Student: The target is a WYL domain-containing protein from Eubacteriales: MVNYFLKASLERNQPITIIYMKDDEITERNIKVFEINNGNVKAFCFLRNQNRIFKIKNILSASFSQNGYKIAK

The starting antibody Fv, numbered sequentially along each chain, is: VH: QVQLQQPGTDLVKPGASVKLSCKASGYTITGDNFHWVKQRPGQGLEWIGNIFAGLDYRNQNEKFKNKATLTVDKSSSTAYMHLSSLTSEDSAVYYCAIDIVEEKYWGQGTTLTVSS VL: DIVMTQSQKFMSTSVGDRVSVTCKASQNIDDDLAWYQQKPGQSPKALIYSASSRASGVPDRFTGSGSGTDFTLTISDVQSEDLTEYFCEQSYSTPYTFGGGTKLEIK

Backbone model:
């Protein structure tokens, strides 16, 4: 289920929303995936406006981002 | 290894516009997140903005909202910054940097001189 | 805007010493703090990202520490090439902002 959205973000150039766990903290991140490799995801993180690595095993859920999530011009 | 190529200098007249370039090599285009930074001589660094090439997604420092326009040509991995209505306050070194997963790699900078 | 303060503009040190450069954020920035070195006439070079992670090719004598609002770059066994300028940058929220810089000088 998570892998479907990761591939969709990569292949369709589309933002997704993930629920991510790191160090016992759960966060919501909007991301655009640009690489999937060896259990890792490299993505642009809209919250921090920077590229980040996410471990797939730490992604608790994924969905398409709401259409109201704006792509700034 | 990522490399960013910027022209070394540019000399322009007040009131004109200039388009600064930053060509990246050595990695995939869709993950490119280009940042632009201004440094006046003997002063600190000032973030202008970024563009994430995969979505043409921009954020800019409000201070530069009406001064700088950021674009990217994905086919050549080249980021551009258009500076308009130039004044002596725009004379600076302009760096591009690329965000490679939290770590930034910097170009050598373009020295822009706006002559009166 | 988040203000990044490097309270010491100049610091005197000697080769072989241990020196600490500080950076204070005007609000919590978690660990979204980078340290850069800039030599005269050169571009900034990344030293530390995420407050404490060394950038590629950076010697072990450079260590970063802190989180939240108070951050430190420590240079152990200072070398002559380290006698230059250091900037912090927050990337917690836009606009990204830099500290004013700290120049290390020979004592």
């Amino acid at each position: 289920m998570v892998n479907y959205f990761l591939k969709a973000s990569l292949e369709r150039n589309q933002p997704i929303t993930i629920i991510y766990m790191k160090d016992d903290e759960i966060t919501e991140r909007n991301i655009k995936v640009f690489e999937i490799n060896n259990g890792n995801v490299k993505a642009f993180c809209f919250l921090r406006n920077q590229n980040r690595i996410f471990k797939i095993k730490n992604i608790l859920s994924a969905s398409f981002s709401q259409n109201g999530y704006k792509i700034a011009k | 290894q990522v490399q960013l190529q910027q022209p070394g200098t540019d000399l322009v007249k007040p009131g004109a516009s200039v388009k600064l370039s930053c060509k990246a090599s050595g990695y995939t285009i869709t993950g490119d997140n280009f940042h632009w930074v201004k440094q006046r001589p003997g002063q600190g660094l000032e973030w202008i903005g970024n563009i994430f090439a995969g979505l043409d997604y921009r954020n800019q420092n409000e201070k530069f909202k009406n001064k700088a326009t950021l674009t990217v040509d994905k086919s050549s991995s080249t980021a551009y910054m258009h500076l308009s209505s130039l004044t002596s306050e725009d004379s600076a070194v302009y760096y591009c940097a690329i965000d490679i997963v939290e770590e930034k790699y910097w170009g050598q900078g373009t020295t822009l001189t706006v002559s009166s | 805007d988040i203000v990044m303060t490097q309270s010491q503009k100049f610091m005197s040190t000697s080769v072989g010493d241990r020196v600490s450069v500080t950076c204070k954020a005007s609000q919590n920035i978690d660990d979204d703090l980078a340290w850069y070195q800039q030599k005269p006439g050169q571009s900034p070079k990344a030293l530390i990202y995420s407050a404490s992670s060394r950038a590629s090719g950076v010697p072990d004598r450079f260590t970063g520490s802190g989180s939240g609002t108070d951050f430190t770059l420590t240079i152990s066994d200072v070398q002559s090439e380290d006698l230059t300028e250091y900037f912090c940058e927050q990337s917690y929220s836009t606009p990204y902002t830099f500290g004013g810089g700290t120049k290390l000088e020979i004592k």

Tutor: All structures and binding effects here are model predictions, so experiments might show something different.

Student: What comes of heavy-chain Y to L at position 57 with light-chain Y to Q at position 96?

Tutor: The candidate is far inferior by the score, with no reliable pose. In the parent, heavy-chain Y57 rests against target F44 and F46, while light-chain Y96 hydrogen-bonds to the target backbone at R48 and N49. Losing either ring could matter.

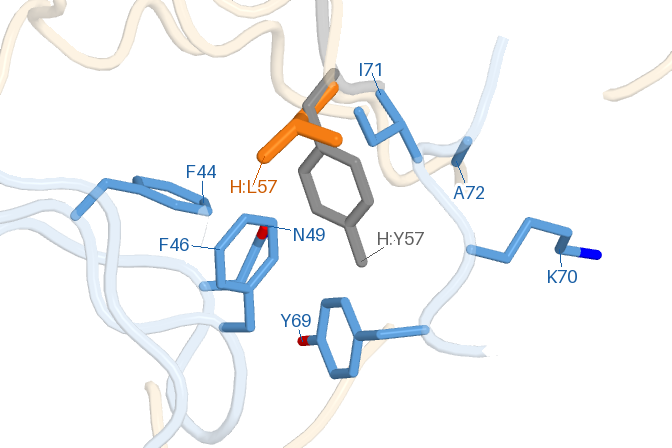
Heavy-chain Y to L at position 57, overlaid on the parent's pose near target F44 and F46, with the old side chain gray, the new orange and the target blue. Only one of the repeated predictions is pictured each time, with dashes for its possible hydrogen bonds; the text follows the consensus of the predictions, so the two can differ.

Student: And heavy-chain G to L at position 31 and D to Y at position 56?

Tutor: The predicted effect is negative. Heavy-chain Y56 meets target A72 and L31 reaches target F34, but the glycine's backbone hydrogen bond to target N51 disappears, perhaps a poor trade.

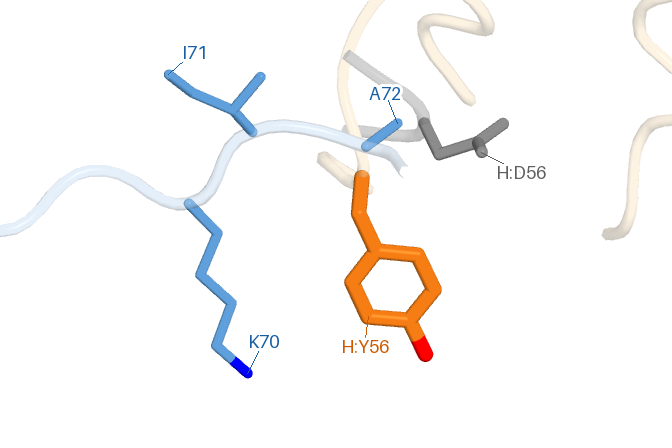
Heavy-chain D to Y at position 56, beside target I71 and A72.

Student: What about heavy-chain D to T at position 99, V to Y at 101 and E to Y at 102, plus light-chain S to T at 91?

Tutor: That is predicted to be very damaging, and no dependable pose emerges. The parent's CDR-H3 grips target N51 through hydrogen bonds from D99 and E102, with V101 against target I53. Bulky tyrosines may not fit there.

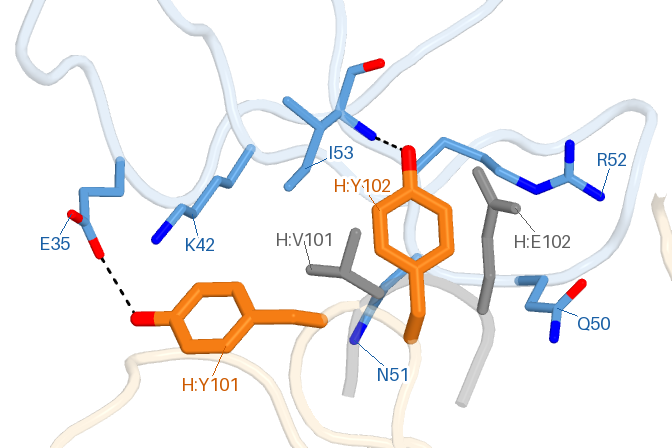
Heavy-chain V to Y at position 101 and E to Y at 102, near target N51, R52 and I53.

Student: Suppose we combine heavy-chain G to I at position 31, Y to Q at 57 and D to S at 99 with light-chain Y to E at 92?

Tutor: The predicted effect is strongly negative, and the placement is uncertain. These mutations alter the parent's partners for target N51, F44, F46 and R48 together, so no single cause stands out.

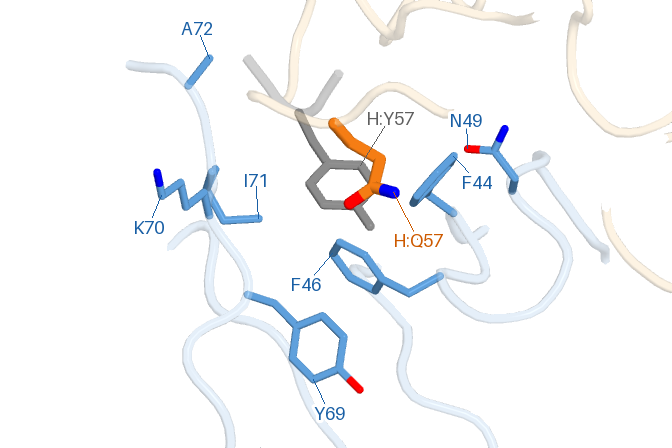
Heavy-chain Y to Q at position 57, near target F44 and F46.

Student: How about heavy-chain G to P at position 31 and light-chain Y to I at position 92?

Tutor: By the score, it is inferior. Heavy-chain P31 touches target F34 and light-chain I92 still lies against target R48, but the backbone hydrogen bonds to target N51 and R48 are gone. Nonpolar contact apparently fails to compensate.

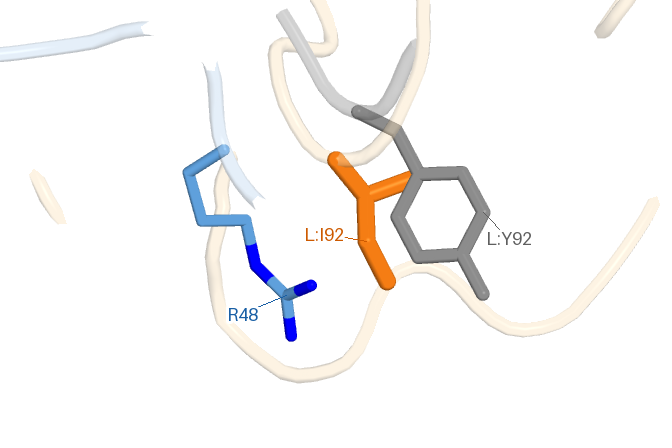
Light-chain Y to I at position 92, beside target R48.

Student: Take heavy-chain N to Q at position 50 and D to I at 99, with light-chain Y to L at 96.

Tutor: This is predicted to be severely damaging, leaving no trustworthy pose. All three original side chains hydrogen-bond to the target's R48 to N51 stretch. Isoleucine and leucine side chains cannot, and glutamine may overreach.

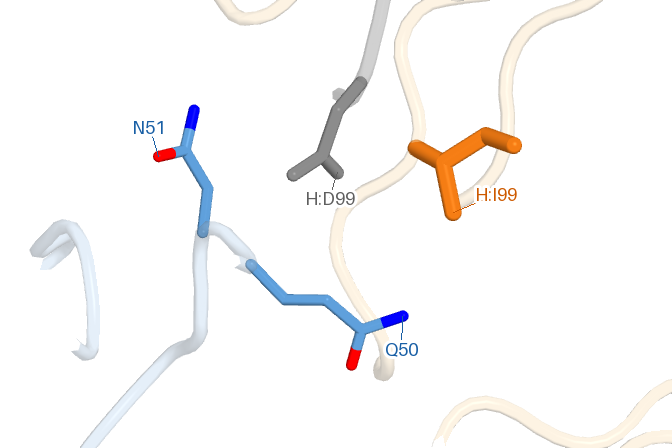
Heavy-chain D to I at position 99, beside target Q50 and N51.

Student: And heavy-chain N to T at position 50, F to G at 52, L to F at 55 and D to S at 99?

Tutor: It scores as far inferior, without a settled pose. Heavy-chain F52 in CDR-H2 normally covers target K32, F34 and F44. Glycine probably leaves that surface bare, though the other mutations may contribute.

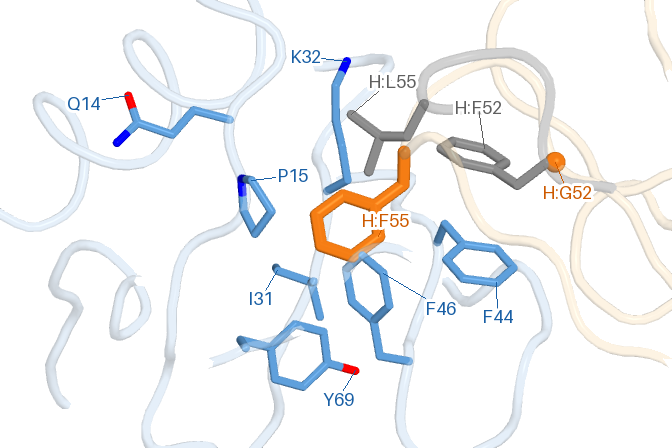
Heavy-chain L to F at position 55 and F to G at 52, overlaid on the parent's pose near target K32, F44 and F46.

Student: What happens with heavy-chain D to E at position 56 and V to I at 101, plus light-chain Y to W at 96?

Tutor: The predicted effect is positive, and this becomes the parent. Heavy-chain I101 keeps valine's contacts and adds target N51, while E56 only grazes the target. Light-chain W96 gives up tyrosine's hydrogen bonds but lies against target N49 and Q50. Fuller packing may explain the gain.

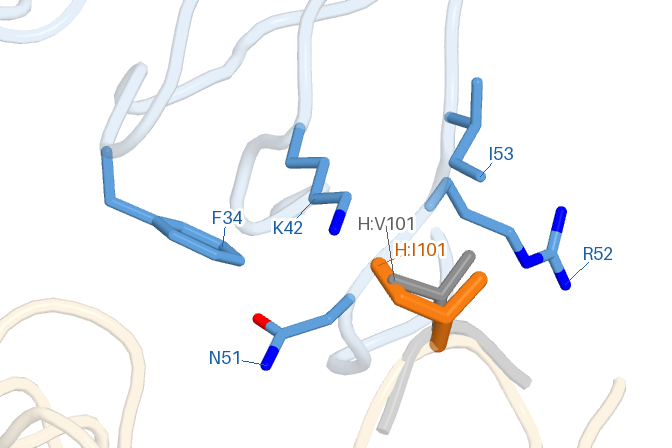
Heavy-chain V to I at position 101, among target K42, N51, R52 and I53.

Student: Next, heavy-chain G to S at position 31 and L to F at 55?

Tutor: The candidate is much inferior by the score. Heavy-chain S31 preserves the bond to target N51, while F55 exchanges target K32 and I71 for P15 and Y69. The ring may suit that site less than leucine does.

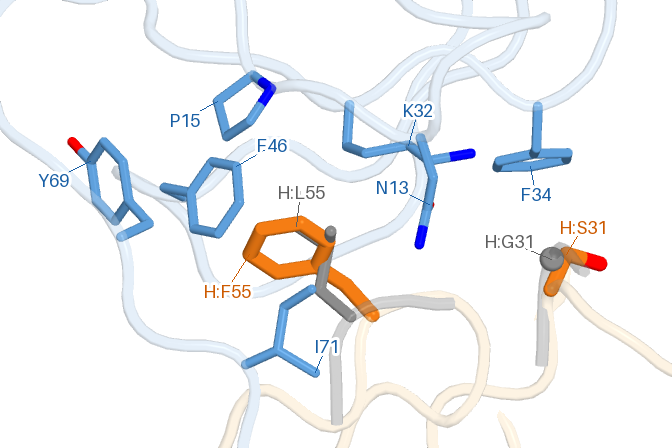
Heavy-chain L to F at position 55 and G to S at 31, near target P15, F34 and F46.

Student: What of heavy-chain F to Y at position 34, G to P at 54 and R to F at 58, with light-chain S to K at 53?

Tutor: These are predicted to be advantageous and are carried forward. Heavy-chain F58 meets target I71 and A72, where arginine had no lasting contact. Heavy-chain P54 retains the backbone bond to target N13 and may stiffen CDR-H2. The other two make no stable contact, and light-chain D30 loses its salt bridge to target R48.

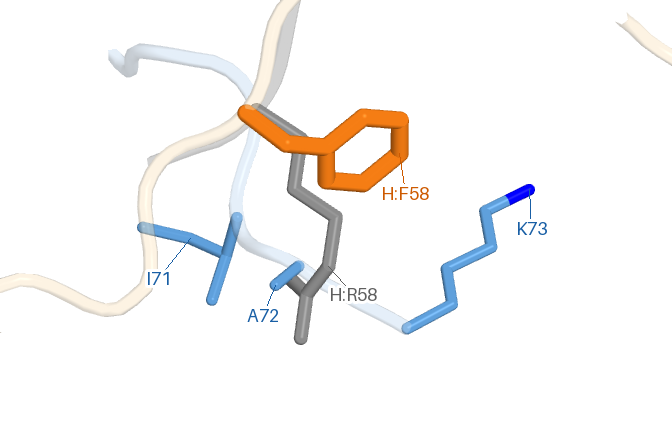
Heavy-chain R to F at position 58, beside target I71, A72 and K73.

Student: And heavy-chain T to F at position 30 and F to M at 52, plus light-chain S to R at 91?

Tutor: The predicted effect is strongly negative. Heavy-chain F30 gains target F34 and light-chain R91 still engages target Q50, but heavy-chain M52 keeps only target F44, and the bond to target N13 goes. Methionine probably cannot replace the broad ring.

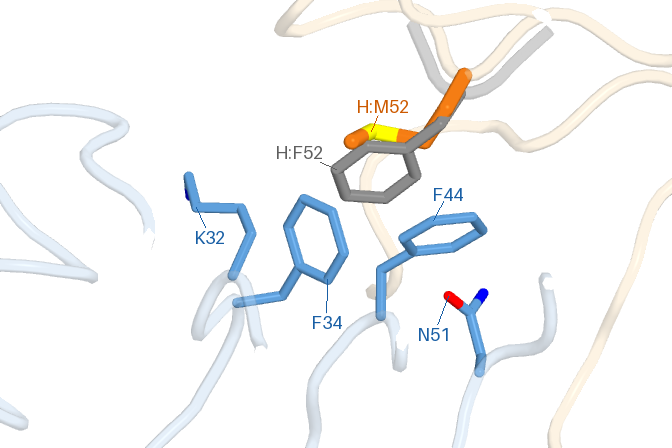
Heavy-chain F to M at position 52, near target K32, F34 and F44.

Student: How do heavy-chain N to L at position 33 and E to D at 56 fare?

Tutor: They are predicted to be tolerated, with about the same score, so the parent stays. Heavy-chain L33 adds contact with target Q50 and N51, but D99 loses contact there, and D56 lacks E56's backbone bond to target A72. Gains and losses seem to cancel.

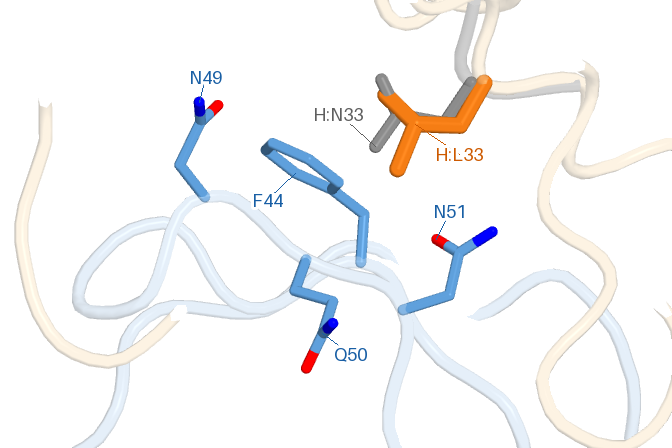
Heavy-chain N to L at position 33, near target F44, Q50 and N51.

Student: Consider heavy-chain T to D at position 30 and L to A at 55, with light-chain D to N at 32.

Tutor: That is inferior by the score. Heavy-chain D30 remains peripheral, while the small A55 lets go of target K32 and F46. Neutral light-chain N32 replaces salt bridges to target R48 and R52 with a hydrogen bond to R52. Either loss could be responsible.

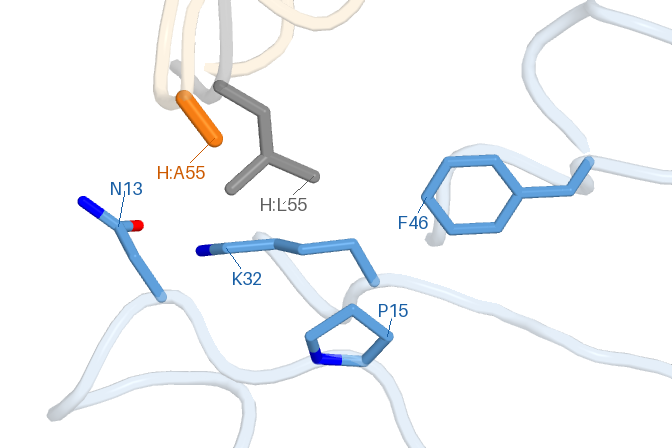
Heavy-chain L to A at position 55, near target N13, K32 and F46.

Student: What about heavy-chain I to Q at position 100 and K to L at 104?

Tutor: The predicted effect is positive, giving a new parent. Neither CDR-H3 position holds the target, before or after. However, heavy-chain E102 now engages target Q50 and light-chain D30 regains target R48, suggesting an indirect effect on loop shape.

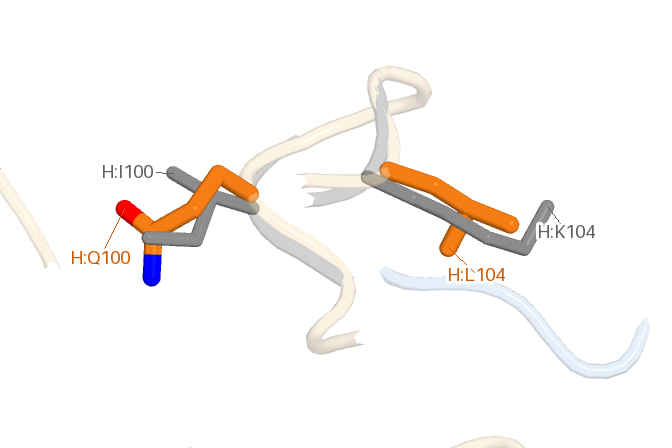
Heavy-chain I to Q at position 100 and K to L at 104, with no target residue close by.

Student: And heavy-chain Y to F at position 57 and D to Y at 99, plus light-chain Y to S at 92?

Tutor: The combination is predicted to be highly damaging. Heavy-chain F57 keeps target F44 and F46, but light-chain S92 nearly loses target R48. Heavy-chain Y99 still contacts target Q50 and N51, yet E102 loses its bonds to both, possibly through crowding.

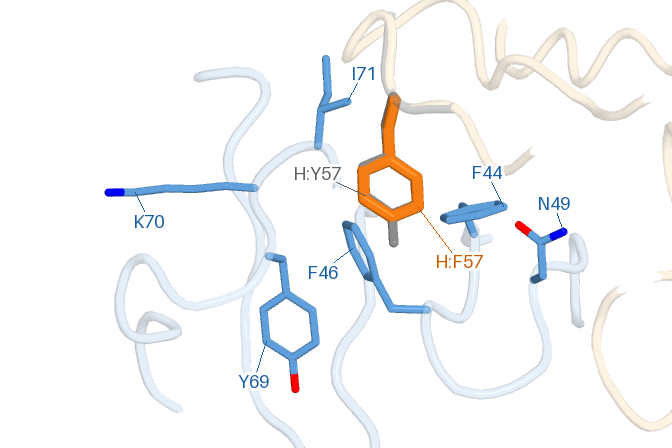
Heavy-chain Y to F at position 57, near target F44, F46 and K70.

Student: Which design is best overall?

Tutor: The parent carrying heavy-chain Q100 and L104 is far superior to the start by the score, with a confidently modelled interface: VH: QVQLQQPGTDLVKPGASVKLSCKASGYTITGDNYHWVKQRPGQGLEWIGNIFAPLEYFNQNEKFKNKATLTVDKSSSTAYMHLSSLTSEDSAVYYCAIDQIEELYWGQGTTLTVSS VL: DIVMTQSQKFMSTSVGDRVSVTCKASQNIDDDLAWYQQKPGQSPKALIYSASKRASGVPDRFTGSGSGTDFTLTISDVQSEDLTEYFCEQSYSTPWTFGGGTKLEIK

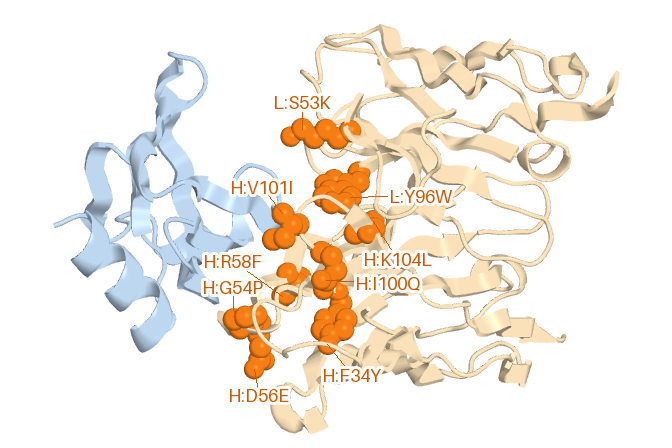
The final complex, with the target pale blue, the binder pale orange and side chains that differ from the start as orange spheres.

Student: So what does this target want?

Tutor: The predictions favor aromatic heavy-chain F52 and Y57, plus L55, over the target's K32, F34, F44 and F46 surface. Along target N49 to N51, they favor hydrogen bonding from heavy-chain G31, N50, N59, D99 and E102, with packing from heavy-chain I101 and light-chain W96. Target R48 and R52 suit acidic light-chain D30 and D32, with Y92 against R48.

They disfavor removing those rings, resizing heavy-chain L55, or replacing heavy-chain G31 or D99. Since mutations always come in groups here, each individual preference remains an inference.